Target, holo-[acyl-carrier-protein] synthase from Phycisphaerae: MIKLLNGIDLVEISRIKDMLEKHGEHFRRRVFTETEIKLAGDNRKTPEKLAGRFAAKEAVFKLLGTGLRGGMSWKDVETDADSLGRPVVNLYGQTAVRADQMRLTSISLSISHTSQIAAAYAVAGIEI

Starting minibinder, 63 residues: EEIDKLTFPLDEEEKSLFRVFMKEYKPGGLTPEELPWALMIFIAYLIKVPEPNPSSIKKHLNR

Folding the sequences together gives this model.
């Protein structure tokens, strides 16, 4: 029997733009993996692409039930893209350990945005 | 000051907020090992909270 777990997060794109303007590479390299930085590019669409990936990290942490004080690391949740451009979630570090302990299925992720807000929704199953 | 040892340079307004944040996060003081974790949570706070100020820090951390 499979129980579904999920997490959702919303991020204002203007907040990511502000962080990029204030902190540039320091912000990108602190929060995002090299893969995520490459996929977001360096153009006018970069803030929305990074906002989606930040929302994905938050959504996955909610799915796992780890709080902000639970030893999280931003780079432990990586959103890559498959050959069709679909988001693919990779887990590392303590996040991967937690998922394995829960016997979690692979995580299915969807990302969408408006001009103002990026949203990420993550779902996975556990065997009960 | 330990704030100046961060690999993520904060501006003066952010440093002021982060000092308040650190006191609310762990009133007894942070170890050098805890500082990177506090910074991660602070970055999330800066992204998620529309008007950063001392009052919103406490509200954010008590969730």
């Amino acid at each position: 029997m499979i129980k579904l777990l999920n997490g959702i997060d919303l991020v204002e794109i203007s907040r990511i733009k502000d962080m990029l303007e204030k902190h540039g590479e320091h912000f990108r390299r602190r929060v995002f993996t090299e893969t995520e930085i490459k996929l977001a590019g360096d153009n006018r669409k970069t803030p929305e692409k990074l906002a989606g990936r930040f929302a994905a990290k938050e959504a996955v942490f909610k799915l796992l039930g780890t709080g902000l004080r639970g030893g999280m690391s931003w780079k432990d949740v990586e959103t890559d893209a498959d050959s069709l451009g679909r988001p693919v979630v990779n887990l590392y570090g303590q996040t991967a350990v937690r998922a394995d302990q829960m016997r979690l299925t692979s995580i299915s992720l969807s990302i969408s945005h408006t001009s103002q807000i990026a949203a990420a929704y993550a779902v996975a199953g556990i065997e009960i | 000051e330990e704030i100046d040892k961060l690999t993520f340079p904060l501006d003066e307004e952010e440093k002021s907020l982060f000092r308040v944040f650190m006191k609310e996060y762990k009133p007894g003081g942070l170890t050098p090992e805890e500082l990177p974790w506090a910074l991660m949570i602070f970055i999330a706070y800066l992204i998620k909270v529309p008007e950063p100020n001392p009052s919103s820090i406490k509200k954010h951390l008590n969730r």

The target site is largely helical. It offers hydrophobic side chains (Ile16, Met19, Phe27, Phe54, Trp74) alongside basic and polar ones (Arg15, Lys22, His23, His26, Arg30), with acidic Asp9 on a strand and Leu68 and Arg69 in a loop. All structures and all changes in binding are computed rather than measured. Each variant is made from, and compared with, the best design so far, called the parent sequence.

## Variant 1: E14L and K48I

Binder Glu14, in helix 1, forms a salt bridge with target Lys22 and a hydrogen bond to His23. Binder Lys48, in helix 2, pairs with target Asp9 and hydrogen-bonds to the Leu10 backbone. Computed binding goes down sharply, and both replacements are dropped. The binder can no longer be placed reliably on the target. Neither aliphatic side chain can make the old polar contacts, but this variant cannot show which loss matters.

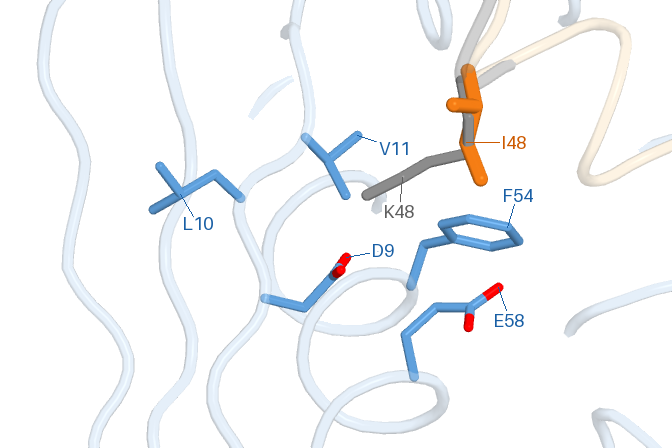
K48I, with the old side chain in gray, the new one in orange, and target residues including Asp9, Leu10 and Glu58 in blue. Throughout, dashed lines are the polar contacts of just the one model drawn; only those that persist from model to model count as bonds in the text.

## Variant 2: W37Q

In binder helix 2, Trp37 lies against target Gly71, Met72 and Ser73. Predicted binding is improved, and W37Q enters the parent sequence. Gln37 rests against target Arg69 instead. A smaller, flexible polar side chain may suit this loop better than a rigid indole.

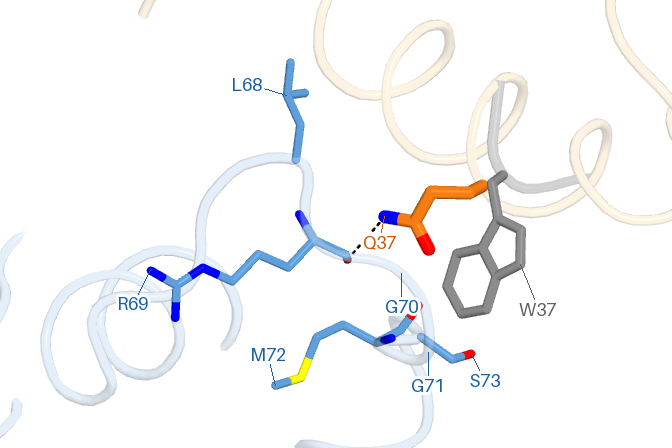
W37Q beside the target stretch from Leu68 to Ser73.

## Variant 3: E14D

Binder Glu14 lies along target Lys22, pairs with its charge and hydrogen-bonds to His23. Shortening it reduces predicted binding, so glutamate stays. Asp14 keeps the salt bridge but loses the Lys22 packing and the His23 bond. Other contacts shift too, but the likely lesson is that reach matters here as well as charge.

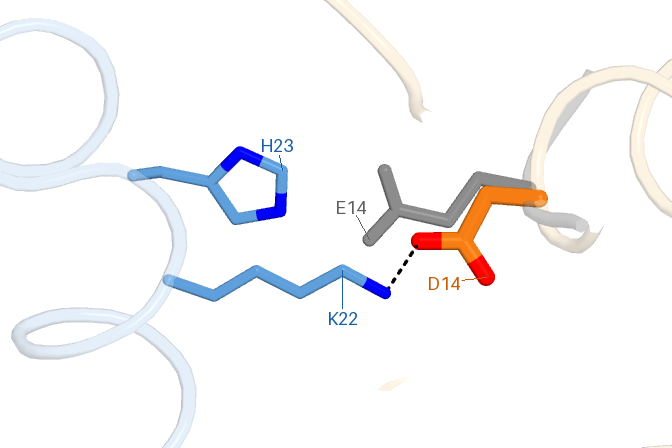
E14D with target Lys22 and His23.

## Variant 4: D11W and V49E

Both positions are in binder loops: Asp11 forms a salt bridge with target Lys22, and the Val49 backbone hydrogen-bonds to target Arg15. Predicted binding is essentially unchanged, and the parent sequence stands. Trp11 leans on Lys22 and bonds to its backbone, Glu49 only grazes Arg15, and binder Glu14 loses its salt bridge. The new contacts may offset the lost ones.

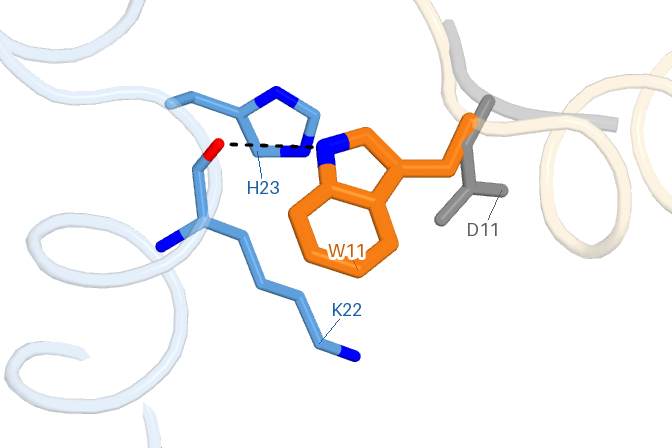
D11W with target Lys22 and His23.

## Variant 5: L39Y

Leu39, in binder helix 2, rests against target Arg30. With tyrosine here, computed binding goes down, and leucine is kept. Tyr39 makes no lasting contact with the target, which suggests that the larger ring does not fit where leucine meets the arginine.

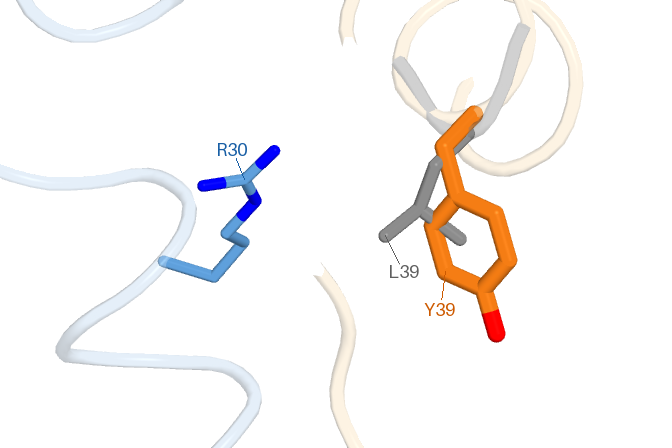
L39Y with target Arg30.

## Variant 6: M40D

Met40, also in binder helix 2, sits among target Phe61, Met72, Ser73 and Trp74. Computed binding goes up, and M40D joins W37Q in the parent sequence. Asp40 forms a salt bridge with target Arg30, hydrogen-bonds to Trp74, and touches both Trp74 and Leu68. The spot looks hydrophobic, but a carboxylate probably gains by engaging polar partners that methionine leaves unused.

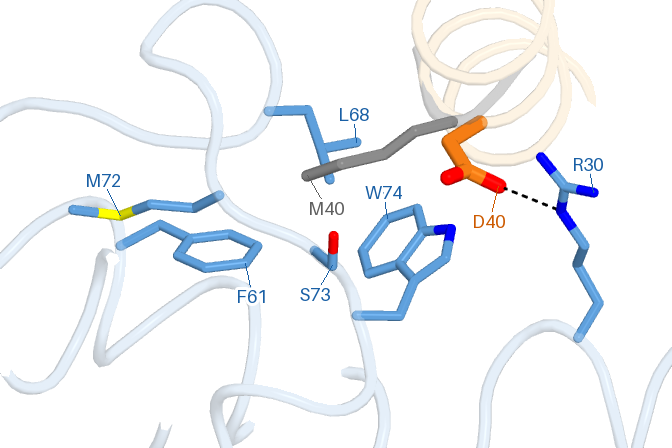
M40D among target Arg30, Phe61, Leu68 and Trp74.

## Variant 7: L46A

Binder Leu46, late in helix 2, hydrogen-bonds to target Arg15 through its backbone. Trimming it leaves predicted binding about the same, and the replacement is not adopted. Ala46 makes the same bond, so the leucine side chain appears to add little in this parent sequence.

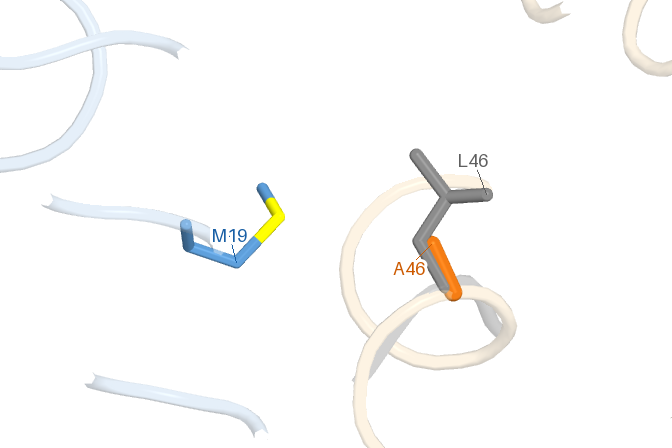
L46A with target Met19.

## Variant 8: P36E and H60F

The backbone of binder Pro36, in helix 2, hydrogen-bonds to target Arg30, while binder His60, in helix 3, has no stable partner on the target. Together the replacements improve predicted binding, and both are carried forward. Glu36 keeps the backbone bond and adds a salt bridge to Arg30, whereas Phe60 still makes no persistent target contact. The charge pair is the visible gain, but removing proline or altering helix 3 could also help the binder's own fold, so neither replacement can take the credit alone.

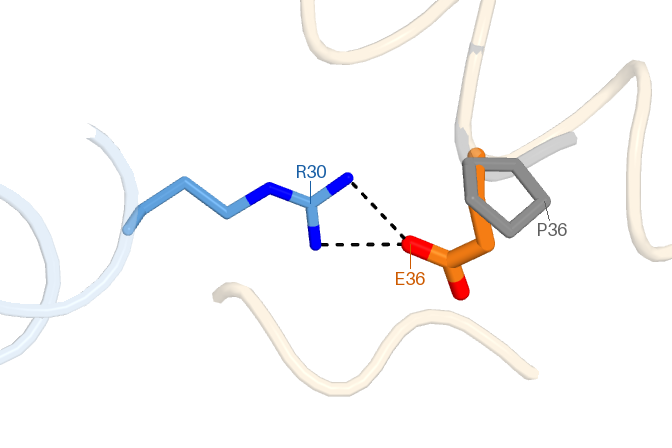
P36E with target Arg30.

## Variant 9: D11W

Binder Asp11, the loop residue paired with target Lys22, is now replaced on its own. Computed binding holds roughly level, and aspartate remains. Trp11 hydrogen-bonds to the Lys22 backbone, while the salt bridges from binder positions 11 and 14 disappear. Charge pairing with Lys22 therefore seems replaceable, at least when another contact takes over.

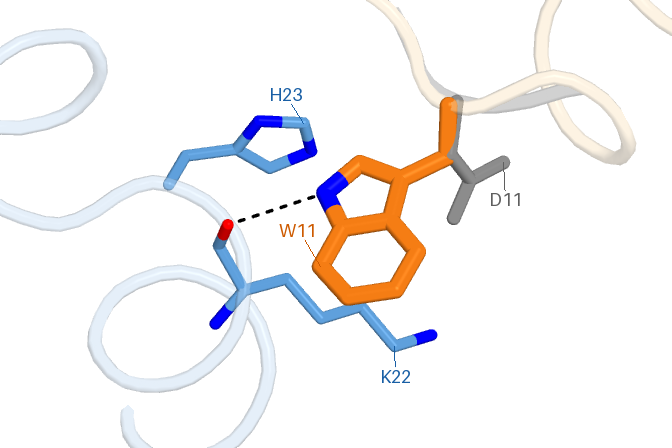
D11W beside target Lys22 and His23.

## Variant 10: E36Q

Binder Glu36 holds target Arg30 through a backbone hydrogen bond and a salt bridge. Removing the charge makes little difference to predicted binding, and the parent sequence keeps glutamate. Gln36 retains the backbone bond, and its amide also hydrogen-bonds to Arg30. The gain in variant 8 thus probably does not depend on a negative charge here.

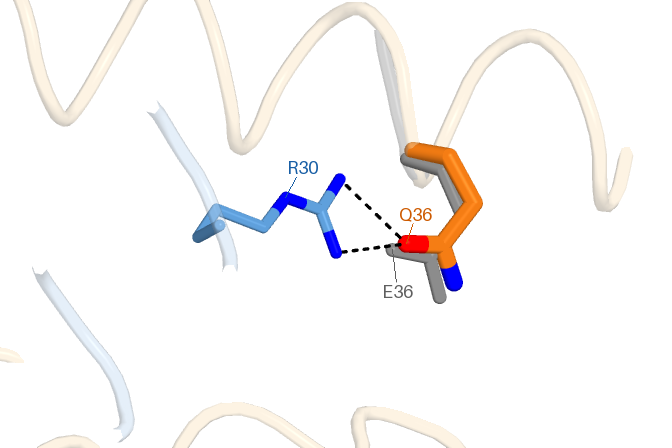
E36Q with target Arg30.

## Variant 11: L61I

In binder helix 3, Leu61 makes a backbone hydrogen bond to target Arg69. Predicted binding is effectively unchanged, so leucine stays. Ile61 preserves the bond, as is reasonable for a similar side chain at a main-chain contact.

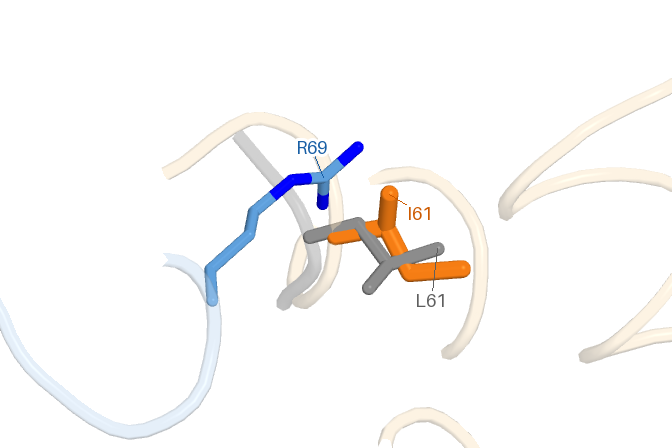
L61I with target Arg69.

## Variant 12: K48E

This replacement reverses the charge of binder Lys48, which pairs with target Asp9 and bonds to the Leu10 backbone. Computed binding stays about where it is, and lysine is retained. Glu48 loses those contacts and sits near the like charges of target Asp9 and Glu58. The contacts do not explain this tolerance. It does hint that E14L is the more costly replacement in variant 1, although neither of that pair is tested alone.

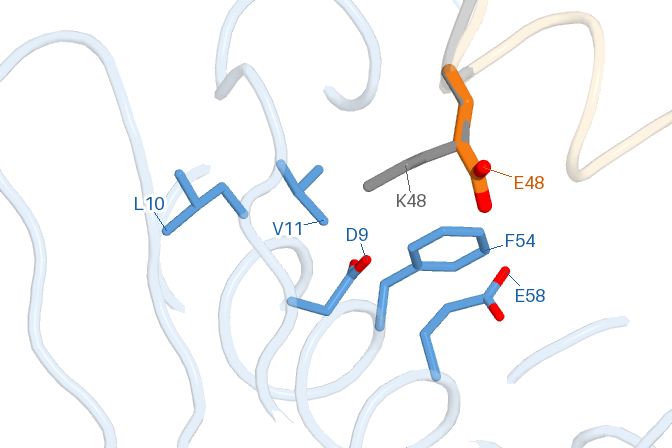
K48E with target Asp9, Leu10, Val11, Phe54 and Glu58.

## Variant 13: E14F

An aromatic ring takes the place of binder Glu14, the polar partner of target Lys22 and His23. Predicted binding is reduced, and the variant is set aside. Phe14 touches both residues but bonds to neither, and binder Glu13 takes over from Asp11 in pairing with Lys22. As with E14D, the side-chain hydrogen bond to His23 is lost, making it a plausible common cause.

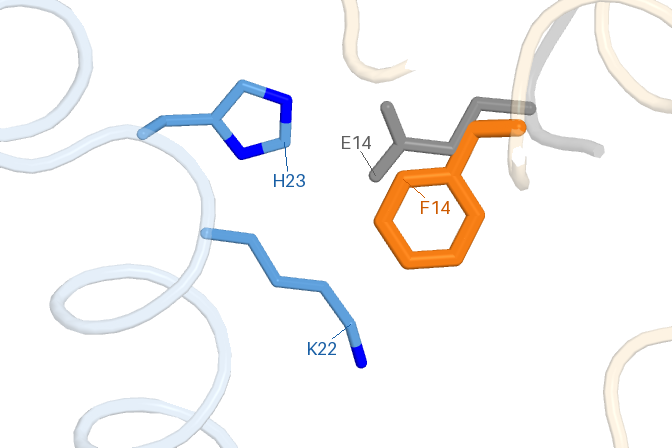
E14F with target Lys22 and His23.

## Variant 14: L10D

Binder Leu10, in a loop, only brushes target His23. Computed binding goes down with aspartate, so the parent sequence stands. Asp10 gains a hydrogen bond to His23, but binder Phe8 leaves target Phe27 and Arg30 for Met19, and binder Pro9 loses contact with target His26. The loop apparently rearranges at a cost that the new bond does not repay.

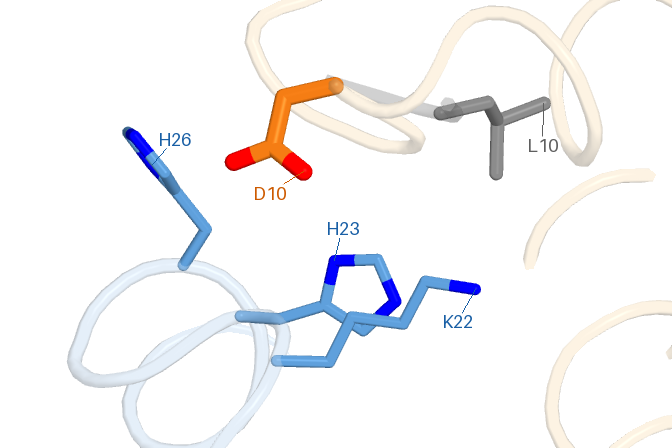
L10D with target Lys22, His23 and His26.

## Variant 15: I43L and V49A

Binder Ile43, in helix 2, presses against target Phe27, and the backbone of binder loop residue Val49 bonds to target Arg15. The pair leaves predicted binding much the same and is not carried forward. Leu43 makes only glancing contact with target Met19, Arg30 and Val31. Ala49 keeps its bond, and the backbones of binder Leu46 and Ile47 regain theirs to Arg15, perhaps compensating for looser packing.

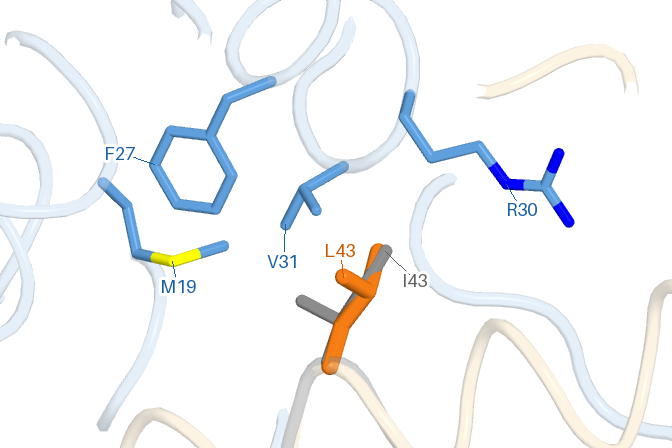
I43L among target Met19, Phe27, Arg30 and Val31.

## Variant 16: D40Q

Binder Asp40 pairs with target Arg30, touches Leu68 and Trp74, and hydrogen-bonds to Trp74. The neutral replacement reduces predicted binding, and aspartate stays. Gln40 lies against target Leu68, Ser73 and Trp74 and makes backbone-mediated hydrogen bonds with Trp74, but the salt bridge is gone. This supports the inference that pairing with Arg30 underlies the gain from M40D.

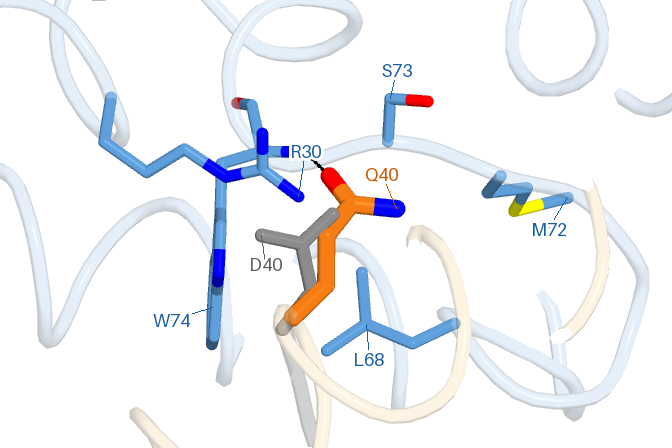
D40Q among target Arg30, Leu68, Ser73 and Trp74.

## What the predictions favor

The best design is variant 8, which carries P36E, W37Q, M40D and H60F. Its predicted binding is greatly improved over the start, and its interface is modelled with confidence.

Final sequence: EEIDKLTFPLDEEEKSLFRVFMKEYKPGGLTPEELEQALDIFIAYLIKVPEPNPSSIKKFLNR

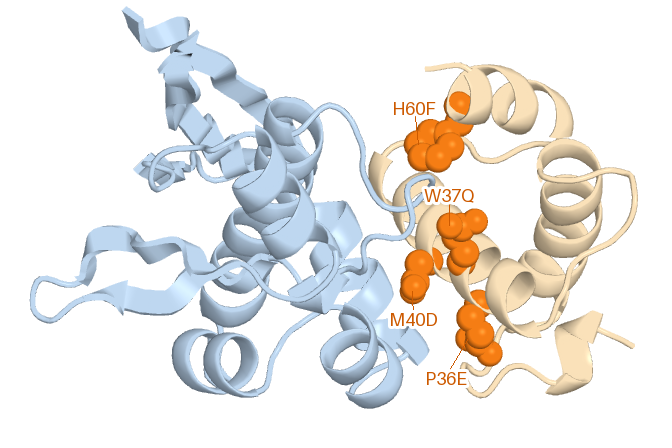
The whole final complex, with the target in pale blue, the binder in pale orange and the side chains that differ from the start as orange spheres.

Binder helix 2 carries much of the modelled interface. The predictions favor aspartate at position 40, between target Arg30 and Trp74, and glutamine over tryptophan at 37, beside the target loop. Leucine is preferred to tyrosine at 39, and either glutamate or glutamine serves at 36, both tested only alongside Phe60. Binder Ile41, Ile43, Ala44 and Ile47 supply nonpolar contacts, with Ile47 set among target Ile16, Met19, Phe27 and Phe54, though of these binder positions only 43 is varied.

Toward the binder's N-terminus, the predictions favor glutamate at 14, long enough to reach target Lys22 and His23, and leucine at 10, which seems to keep binder Phe8 and Pro9 on the target's aromatic residues. Binder positions 11, 43, 46, 48, 49 and 61 tolerate the replacements made in the variants with unchanged predicted binding, and several of them contact the target mainly through backbone. The changes to avoid, by these predictions, are a shorter or nonpolar side chain at 14, loss of the acid at 40, bulky aromatics at 37 or 39, and aspartate at 10.